# Fitting a nanobody to the enamine deaminase RidA

How can a binder grip a surface made mostly of loops, where exposed backbone and polar side chains lie among hydrophobic ones? Burying hydrophobic groups is generally favorable, but a polar group removed from water needs a new hydrogen-bond partner. This site on RidA, an enamine deaminase from Alphaproteobacteria, poses that problem for a nanobody.

Target sequence: MSRKQVFGSSHVPLSPAVRAGDFVFVSGQVPVRADGTVVDGGIEPQTRQVLENVKAALALAGATMDDVVKTTVWIEDARDFGGMNKVYGSVFAKEPPARTTVESRLMIDIKVEIEAVAYAPVK

Starting nanobody: QLQLVESGGGLVQAGGSLRLSCTASGSADFMGWFRQGPGKEREFVAVINYVNGGIYYVDSVKGRFTISRDNAKNTLYLQMNSLKSEDTAVYYCAAKEYYLSPNYDYWGKGTRVTVSS

Here is the predicted structure of the unmutated complex.
Amino acid sequence: MSRKQVFGSSHVPLSPAVRAGDFVFVSGQVPVRADGTVVDGGIEPQTRQVLENVKAALALAGATMDDVVKTTVWIEDARDFGGMNKVYGSVFAKEPPARTTVESRLMIDIKVEIEAVAYAPVK
Amino acid sequence: QLQLVESGGGLVQAGGSLRLSCTASGSADFMGWFRQGPGKEREFVAVINYVNGGIYYVDSVKGRFTISRDNAKNTLYLQMNSLKSEDTAVYYCAAKEYYLSPNYDYWGKGTRVTVSS
Repeated sequence: MSRKQVFGSSHVPLSPAVRAGDFVFVSGQVPVRADGTVVDGGIEPQTRQVLENVKAALALAGATMDDVVKTTVWIEDARDFGGMNKVYGSVFAKEPPARTTVESRLMIDIKVEIEAVAYAPVK
Repeated sequence: QLQLVESGGGLVQAGGSLRLSCTASGSADFMGWFRQGPGKEREFVAVINYVNGGIYYVDSVKGRFTISRDNAKNTLYLQMNSLKSEDTAVYYCAAKEYYLSPNYDYWGKGTRVTVSS
């Protein structure tokens, strides 16, 4: 059995999700809708879409949002911290994961990107 | 660079079925189908997000259309069942090579679907 299992693929050199033993690593998710377009309407709808995309990527490897133990959150403008936190807290309400939050320019015109690490033992 | 070639359009009676194909010259992070009816703006139909495995449809086609891919042939399909006159359109294959692109960057020339009563 491979020491590293990848789930999904991309034209660029990244995997949407990677399982290494009991841990699942999810590539940074951006606020892209199902139709491939970026969500309008500011930090709250964008954070909601990003977290939905994190959930979908975890599911490729059989993990759920409850399995998440670490997130990293990049926001383009620190003034959006409260709005991001509002949506984030509604998703990670119980036993929230460890988190790093950083203000940074992002690769495209978006307000938020989130990556996640899950602990999801193979049964 | 990325080239998309559609085929499989034609004339079909209402209630009938048709399968569209799109052959791609390379890979992309999103591939899907859009359509443009007479006098209408182009609209989203169905997409496969290859980054996370998601498949998504516009509400008007859910349960009737199925998007799929044959990786060995680098071909995207749209199986259209229970066709209605309002499905009459030019159908375009489209791709986002990189999932962070804000727009679909590559388009085929389209294949015409006409649904008659």

All structures and changes in binding here come from computational prediction, with no laboratory measurement. Each design is made from the parent, meaning the best design so far. Residues are numbered sequentially along each chain, without an antibody numbering scheme.

## 1. Position 30

What follows from mutating binder phenylalanine 30 to glycine?

The mutation is predicted to impair binding. Glycine removes an aromatic ring and loosens the backbone, but neither this design nor the starting nanobody is placed reliably on the target, so contacts cannot explain the result.

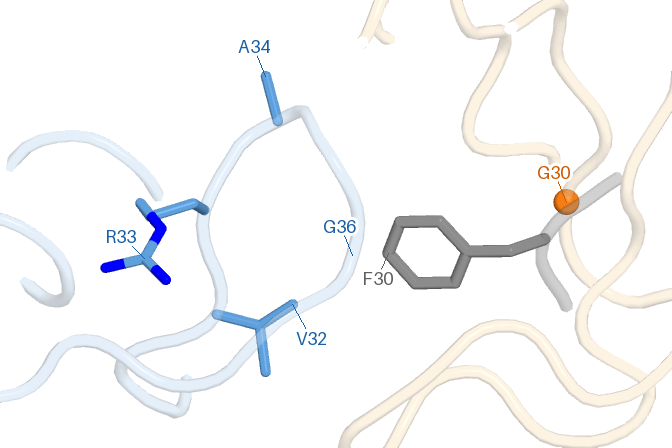
Phenylalanine 30 to glycine near target Val32, Ala34 and Gly36, with the old side chain gray, the new one orange and target residues blue. These views use one predicted model apiece and draw its polar contacts as dashes; the discussion ignores those that don't recur across predictions.

## 2. Position 56

How does the binder fare on changing tyrosine 56 to arginine?

Predicted binding is impaired. A flexible cation replaces an aromatic side chain, though its partners are unknown because the docking remains uncertain.

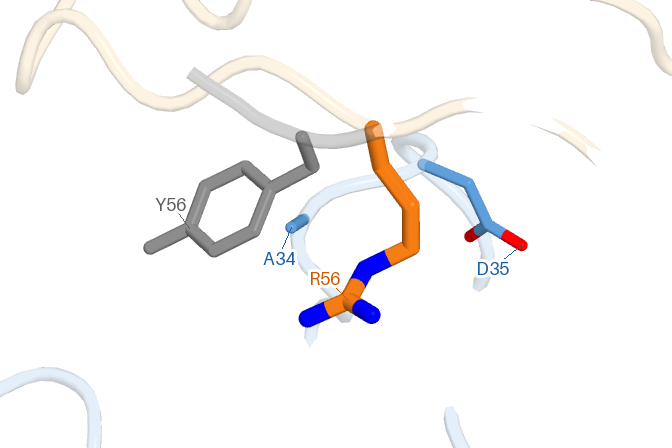
Tyrosine 56 to arginine beside target Ala34 and Asp35.

## 3. Position 99

What is the effect of changing binder tyrosine 99 to methionine?

This too is predicted to impair binding. Methionine offers neither ring nor hydroxyl, but there is no dependable model of the complex to show whether either matters.

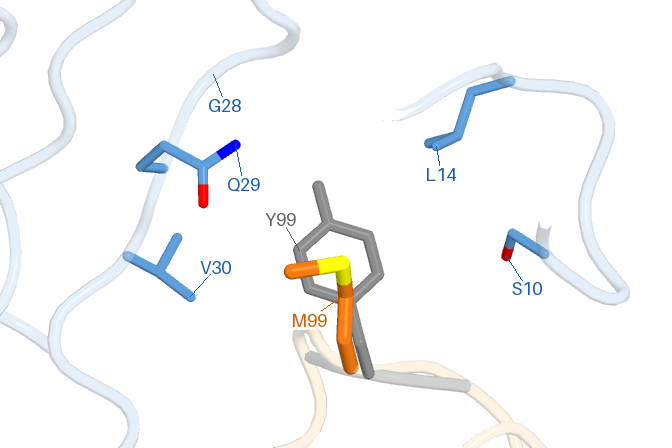
Tyrosine 99 to methionine near target Leu14, Gln29 and Val30.

## 4. Positions 29, 56 and 100

What happens when the binder combines aspartate 29 to leucine, tyrosine 56 to isoleucine and leucine 100 to phenylalanine?

Together they are expected to impair binding, and the starting nanobody remains the parent. All three new side chains are hydrophobic, yet no clear binding arrangement emerges, and no single mutation can be blamed.

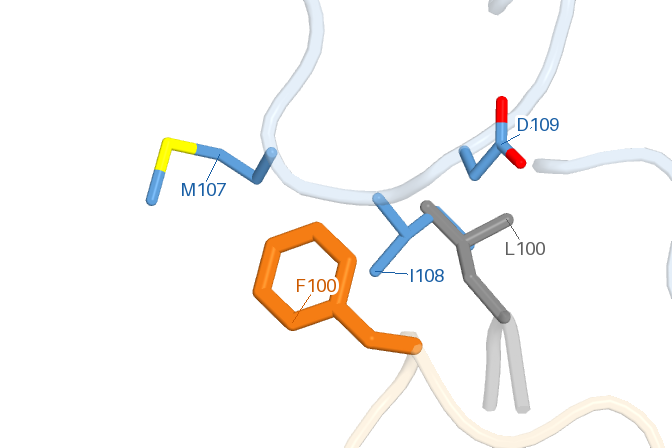
Leucine 100 to phenylalanine near target Met107, Ile108 and Asp109, with the old binder overlaid on the new pose.

## 5. Position 51

What comes of changing binder valine 51 to tyrosine?

The mutation is predicted to improve binding, and this design becomes the parent. The nanobody now adopts a credible position on the target. Its Tyr51 makes a backbone-to-backbone hydrogen bond with target Ser9, rests against Ser10 and Pro16, and hydrogen-bonds to Gln29. Tyrosine plausibly suits this mixed surface because it pairs a broad ring for packing with a polar tip, both of which valine lacks.

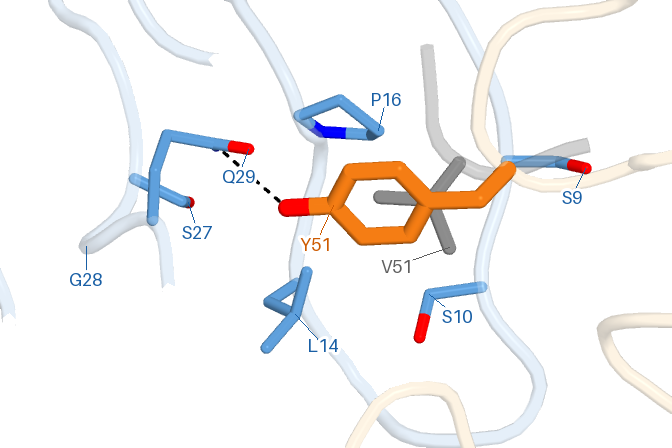
Valine 51 to tyrosine among target Ser9, Ser10, Pro16 and Gln29.

## 6. Position 99

How does the binder respond to changing tyrosine 99 to lysine?

Modelled binding is impaired, so tyrosine stays. In the parent it hydrogen-bonds to target Gln29 and Asn53 and lies against Val30 and Val32. Lysine instead touches target Leu14, hydrogen-bonds to the Gly28 backbone and forms a salt bridge with Glu113. Binder Tyr98 also shifts from target His11 and Val12 to Val30. The salt bridge may not repay the cost of dehydrating a charge and rearranging its neighbors.

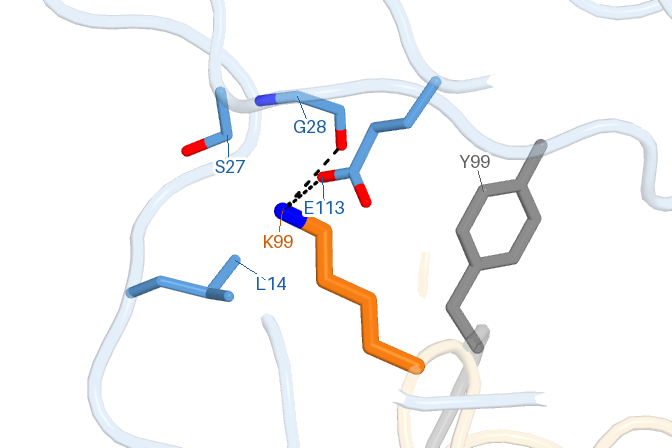
Tyrosine 99 to lysine near target Leu14, Gly28 and Glu113, with the old binder overlaid on the new pose.

## 7. Position 100

What does changing binder leucine 100 to isoleucine do?

It is predicted to improve binding and is carried forward. Isoleucine keeps leucine's contacts with target Val30 and Met107 and adds Ile108, suggesting that its branching fits this hydrophobic patch better. Elsewhere, binder Phe30 trades target Asp35 for Val32 and binder Asn52 reaches target Leu60, while hydrogen bonds to target Ala34 and Asn53 disappear.

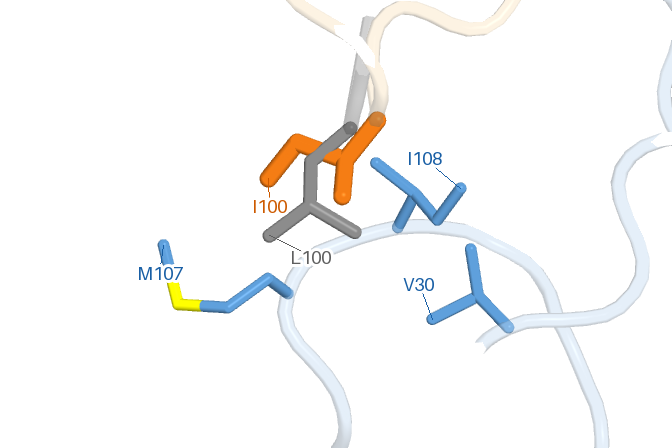
Leucine 100 to isoleucine beside target Val30, Met107 and Ile108.

## 8. Position 30

What results from mutating binder phenylalanine 30 to isoleucine?

Binding is predicted to be severely impaired. The parent's ring lies against target Val32 and Gly36, whereas the mutant can no longer be placed with confidence. Hydrophobicity alone seems insufficient here, perhaps because a branched side chain cannot cover the loop as a flat ring does.

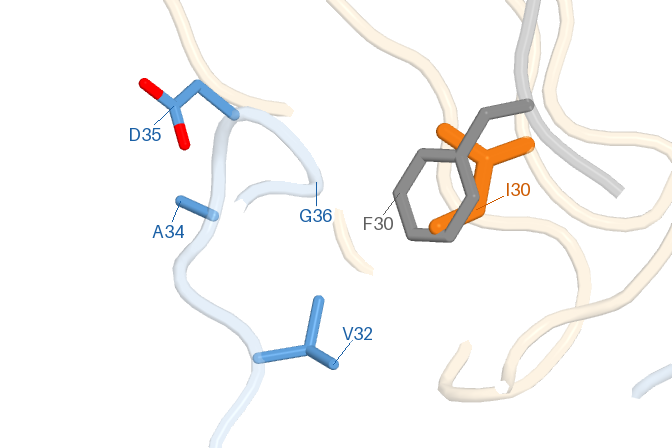
Phenylalanine 30 to isoleucine near target Val32, Asp35 and Gly36.

## 9. Positions 27, 30 and 99

How does the binder fare with serine 27 to glutamine, phenylalanine 30 to aspartate and tyrosine 99 to tryptophan?

The combination greatly impairs predicted binding. In the parent, Ser27 hydrogen-bonds to target His11, Phe30 covers target Val32 and Gly36, and Tyr99 meets target Val30 and Val32. The mutant has no reliable docking. Losing the ring at position 30 is a plausible cause, given design 8, but the three effects cannot be separated.

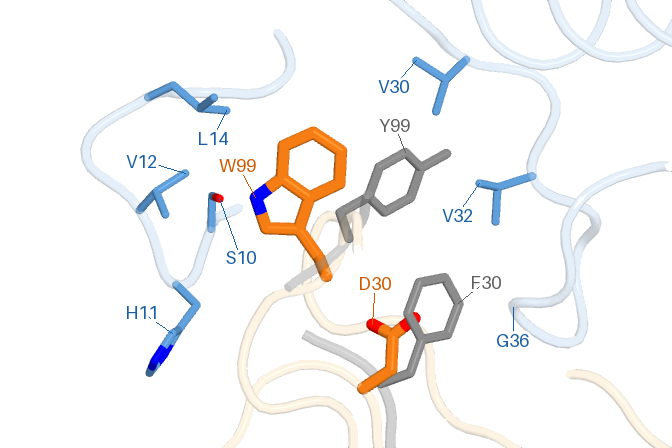
Tyrosine 99 to tryptophan and phenylalanine 30 to aspartate, overlaid on the parent's pose near target His11, Val30, Val32 and Gly36.

## 10. Position 104

What follows from changing binder tyrosine 104 to asparagine?

A large impairment of binding is predicted. Tyrosine hydrogen-bonds to the backbone of target Asp35, and with asparagine the whole arrangement becomes uncertain. Asparagine can also form hydrogen bonds, but it may be too short to span this gap.

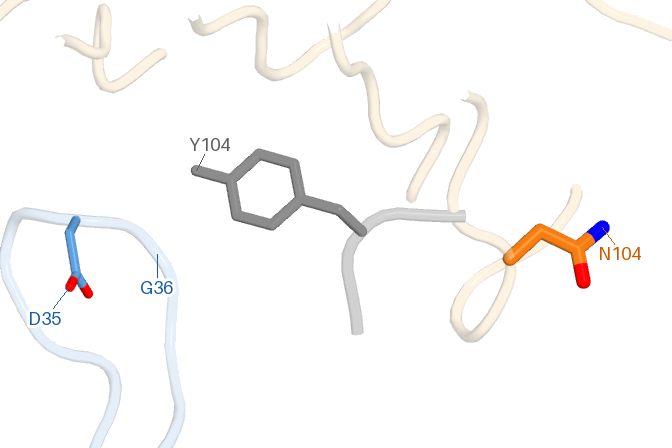
Tyrosine 104 to asparagine, overlaid on the parent's pose beside target Asp35 and Gly36.

## 11. Positions 51, 52 and 98

What is the joint effect of changing binder tyrosine 51 to leucine, asparagine 52 to phenylalanine and tyrosine 98 to leucine?

They are predicted to impair binding sharply, leaving design 7 as the parent. There, Tyr51 engages target Ser9, Ser10, Pro16 and Gln29, Asn52 touches target Leu60, and Tyr98 rests on target His11 and Val12. The mutant yields no trustworthy complex. Removing either tyrosine or adding bulk at position 52 could be responsible.

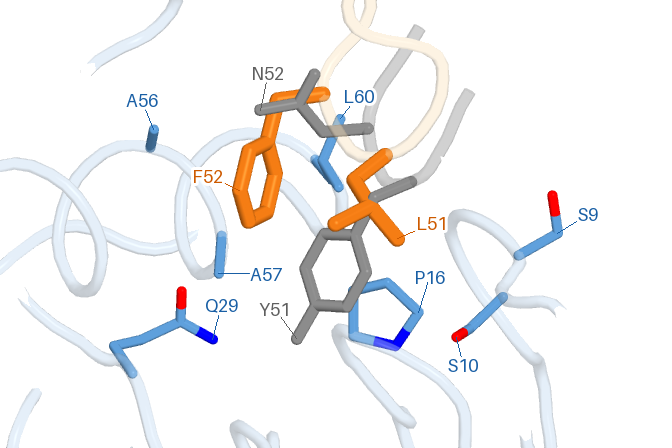
Tyrosine 51 to leucine and asparagine 52 to phenylalanine near target Ser10, Pro16, Gln29 and Leu60.

## 12. Positions 31, 52 and 102

What happens when the binder combines methionine 31 to leucine, asparagine 52 to methionine and proline 102 to threonine?

Predicted binding improves, and all three mutations pass into the parent. Where asparagine touches only target Leu60, Met52 also reaches Pro16 and the helical residues Asn53, Ala56 and Ala57. A flexible, nonpolar chain seems well matched to this largely hydrophobic surface.

Binder position 31 has no persistent target contact before or after. At position 102, proline grazes target Val38, and threonine also brushes Ile108 and Asp109. Binder Asn49 and Tyr99 gain hydrogen bonds to the backbone of target Ala34 and Val30, respectively. Met52 changes its contacts most visibly, but no design isolates its contribution.

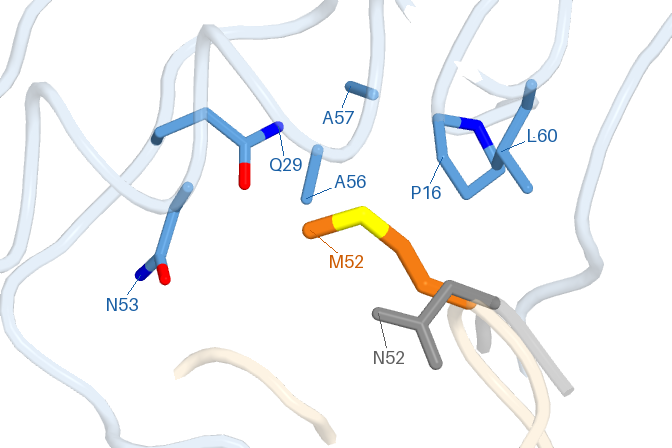
Asparagine 52 to methionine among target Pro16, Asn53, Ala56, Ala57 and Leu60.

## 13. Position 30

What comes of mutating binder phenylalanine 30 to tryptophan?

Predicted binding is about the same, so phenylalanine stays. Tryptophan retains the contacts with target Asp35 and Gly36, adds Val32 and hydrogen-bonds to the Ala34 backbone. Losses elsewhere may offset this, as binder Ser27 and Tyr98 let go of target His11. Set beside glycine and isoleucine, the result suggests a preference for an aromatic ring.

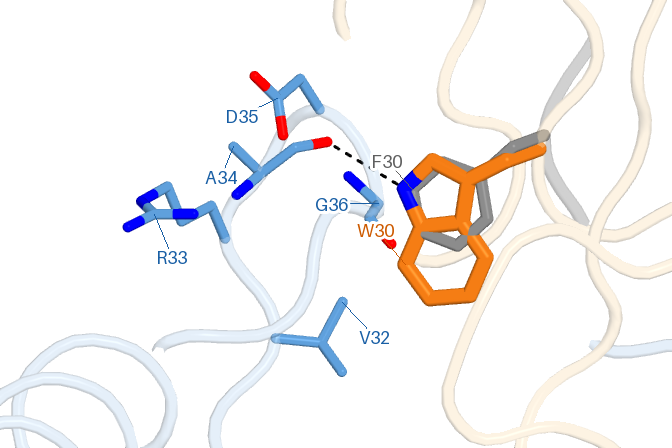
Phenylalanine 30 to tryptophan beside target Val32, Ala34, Asp35 and Gly36.

## 14. Position 99

What does changing binder tyrosine 99 to histidine do?

It leaves modelled binding essentially unchanged and is not kept. Tyrosine hydrogen-bonds to target Gln29, Asn53 and the Val30 backbone and touches Val32, while histidine lies against target Leu14 instead. Binder Tyr98 leaves target His11 and engages Gln29, so a neighbor may be compensating for the lost interactions.

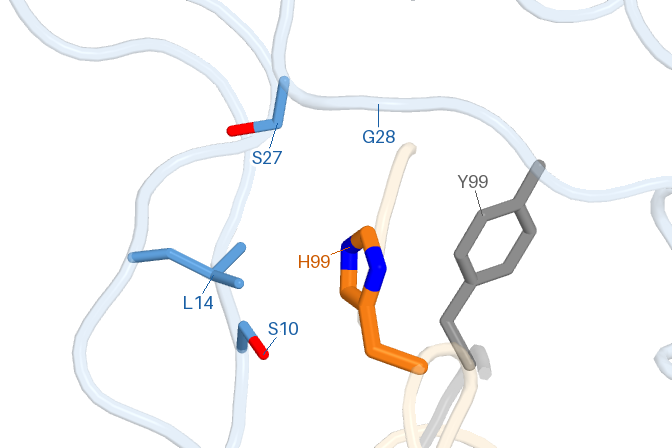
Tyrosine 99 to histidine near target Ser10, Leu14 and Gly28, with the old binder overlaid on the new pose.

## 15. Position 50

How does the binder respond to changing tyrosine 50 to serine?

Little change in binding is predicted, and the parent stands. Both residues hydrogen-bond to target Ser9 through the backbone. That probably explains why the ring is dispensable, although some contacts elsewhere shift.

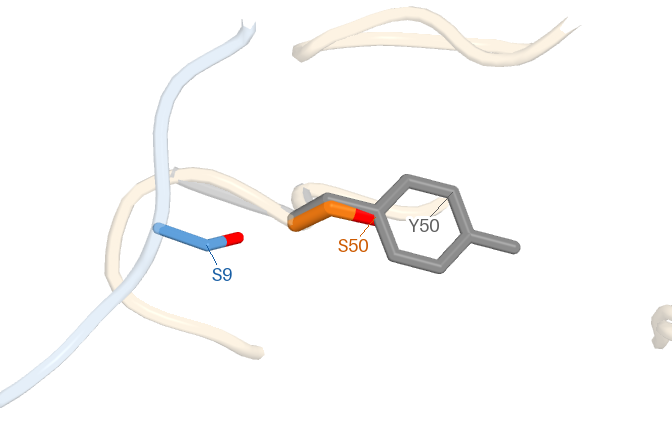
Tyrosine 50 to serine beside target Ser9.

## 16. Position 51

What results from returning binder tyrosine 51 to valine?

The reversal is predicted to impair binding, so tyrosine is retained. Valine preserves the backbone hydrogen bond with target Ser9 but loses Ser10, Pro16 and Gln29. Binder Tyr99 also loses its hydrogen bonds to target Gln29 and Val30. Together with design 5, this suggests that the Tyr51 side chain both grips the target and helps organize nearby contacts.

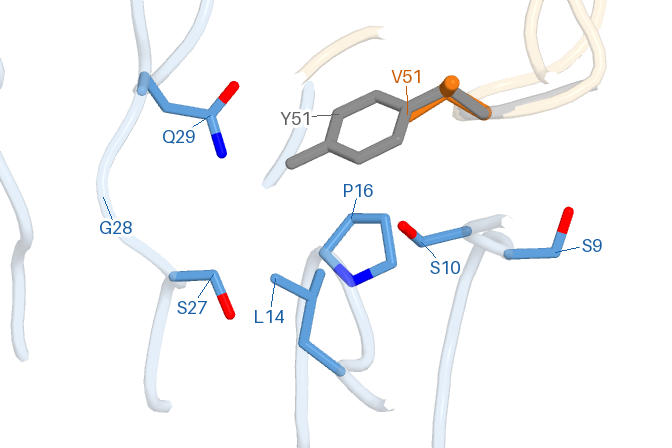
Tyrosine 51 to valine among target Ser9, Ser10, Pro16 and Gln29.

## 17. Position 104

What is the effect of changing binder tyrosine 104 to histidine?

Computed binding is greatly impaired, and the mutation is dropped. Tyrosine hydrogen-bonds to the backbone of target Asp35 and rests on Gly36, whereas the histidine design has no dependable placement. Histidine and asparagine are both polar but shorter, which suggests that tyrosine's reach and geometry matter.

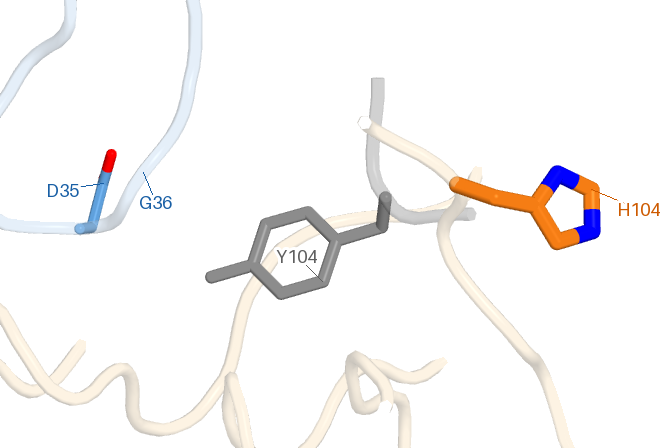
Tyrosine 104 to histidine, overlaid on the parent's pose beside target Asp35 and Gly36.

## What this target asks of a binder

Design 12 is the best overall, with a confidently modelled interface and far better predicted binding than the start. It carries methionine 31 to leucine, valine 51 to tyrosine, asparagine 52 to methionine, leucine 100 to isoleucine and proline 102 to threonine.

Final nanobody: QLQLVESGGGLVQAGGSLRLSCTASGSADFLGWFRQGPGKEREFVAVINYYMGGIYYVDSVKGRFTISRDNAKNTLYLQMNSLKSEDTAVYYCAAKEYYISTNYDYWGKGTRVTVSS

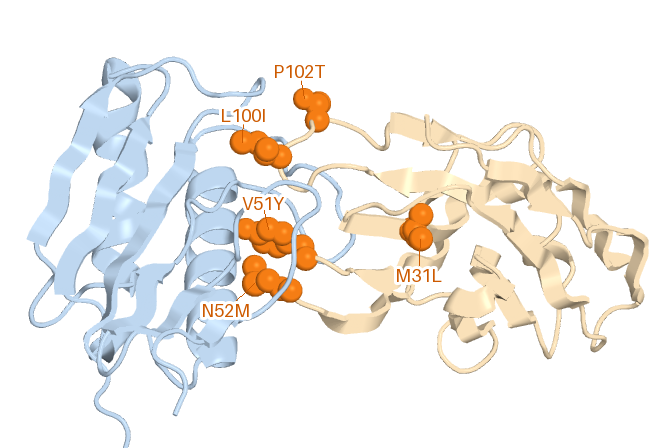
The final complex, with the target pale blue, the binder pale orange and side chains that differ from the start as orange spheres.

The predictions favor aromatic side chains against the target's loops. Binder position 51 prefers tyrosine, which meets target Ser10, Pro16 and Gln29. Along target Asp35 and Gly36, the favored binder residues are phenylalanine or tryptophan at 30 and tyrosine at 104.

Nonpolar side chains cover the hydrophobic patches. Isoleucine at binder position 100 fits target Val30, Met107 and Ile108. Methionine at 52 lies along the target helix, though its support comes only from a combined design. Binder position 99 accepts tyrosine or histidine, and position 50, which acts through backbone, tolerates serine.

The predictions disfavor removing the ring at binder position 30, shortening Tyr51 or Tyr104, and placing lysine at 99, even though it gains a salt bridge.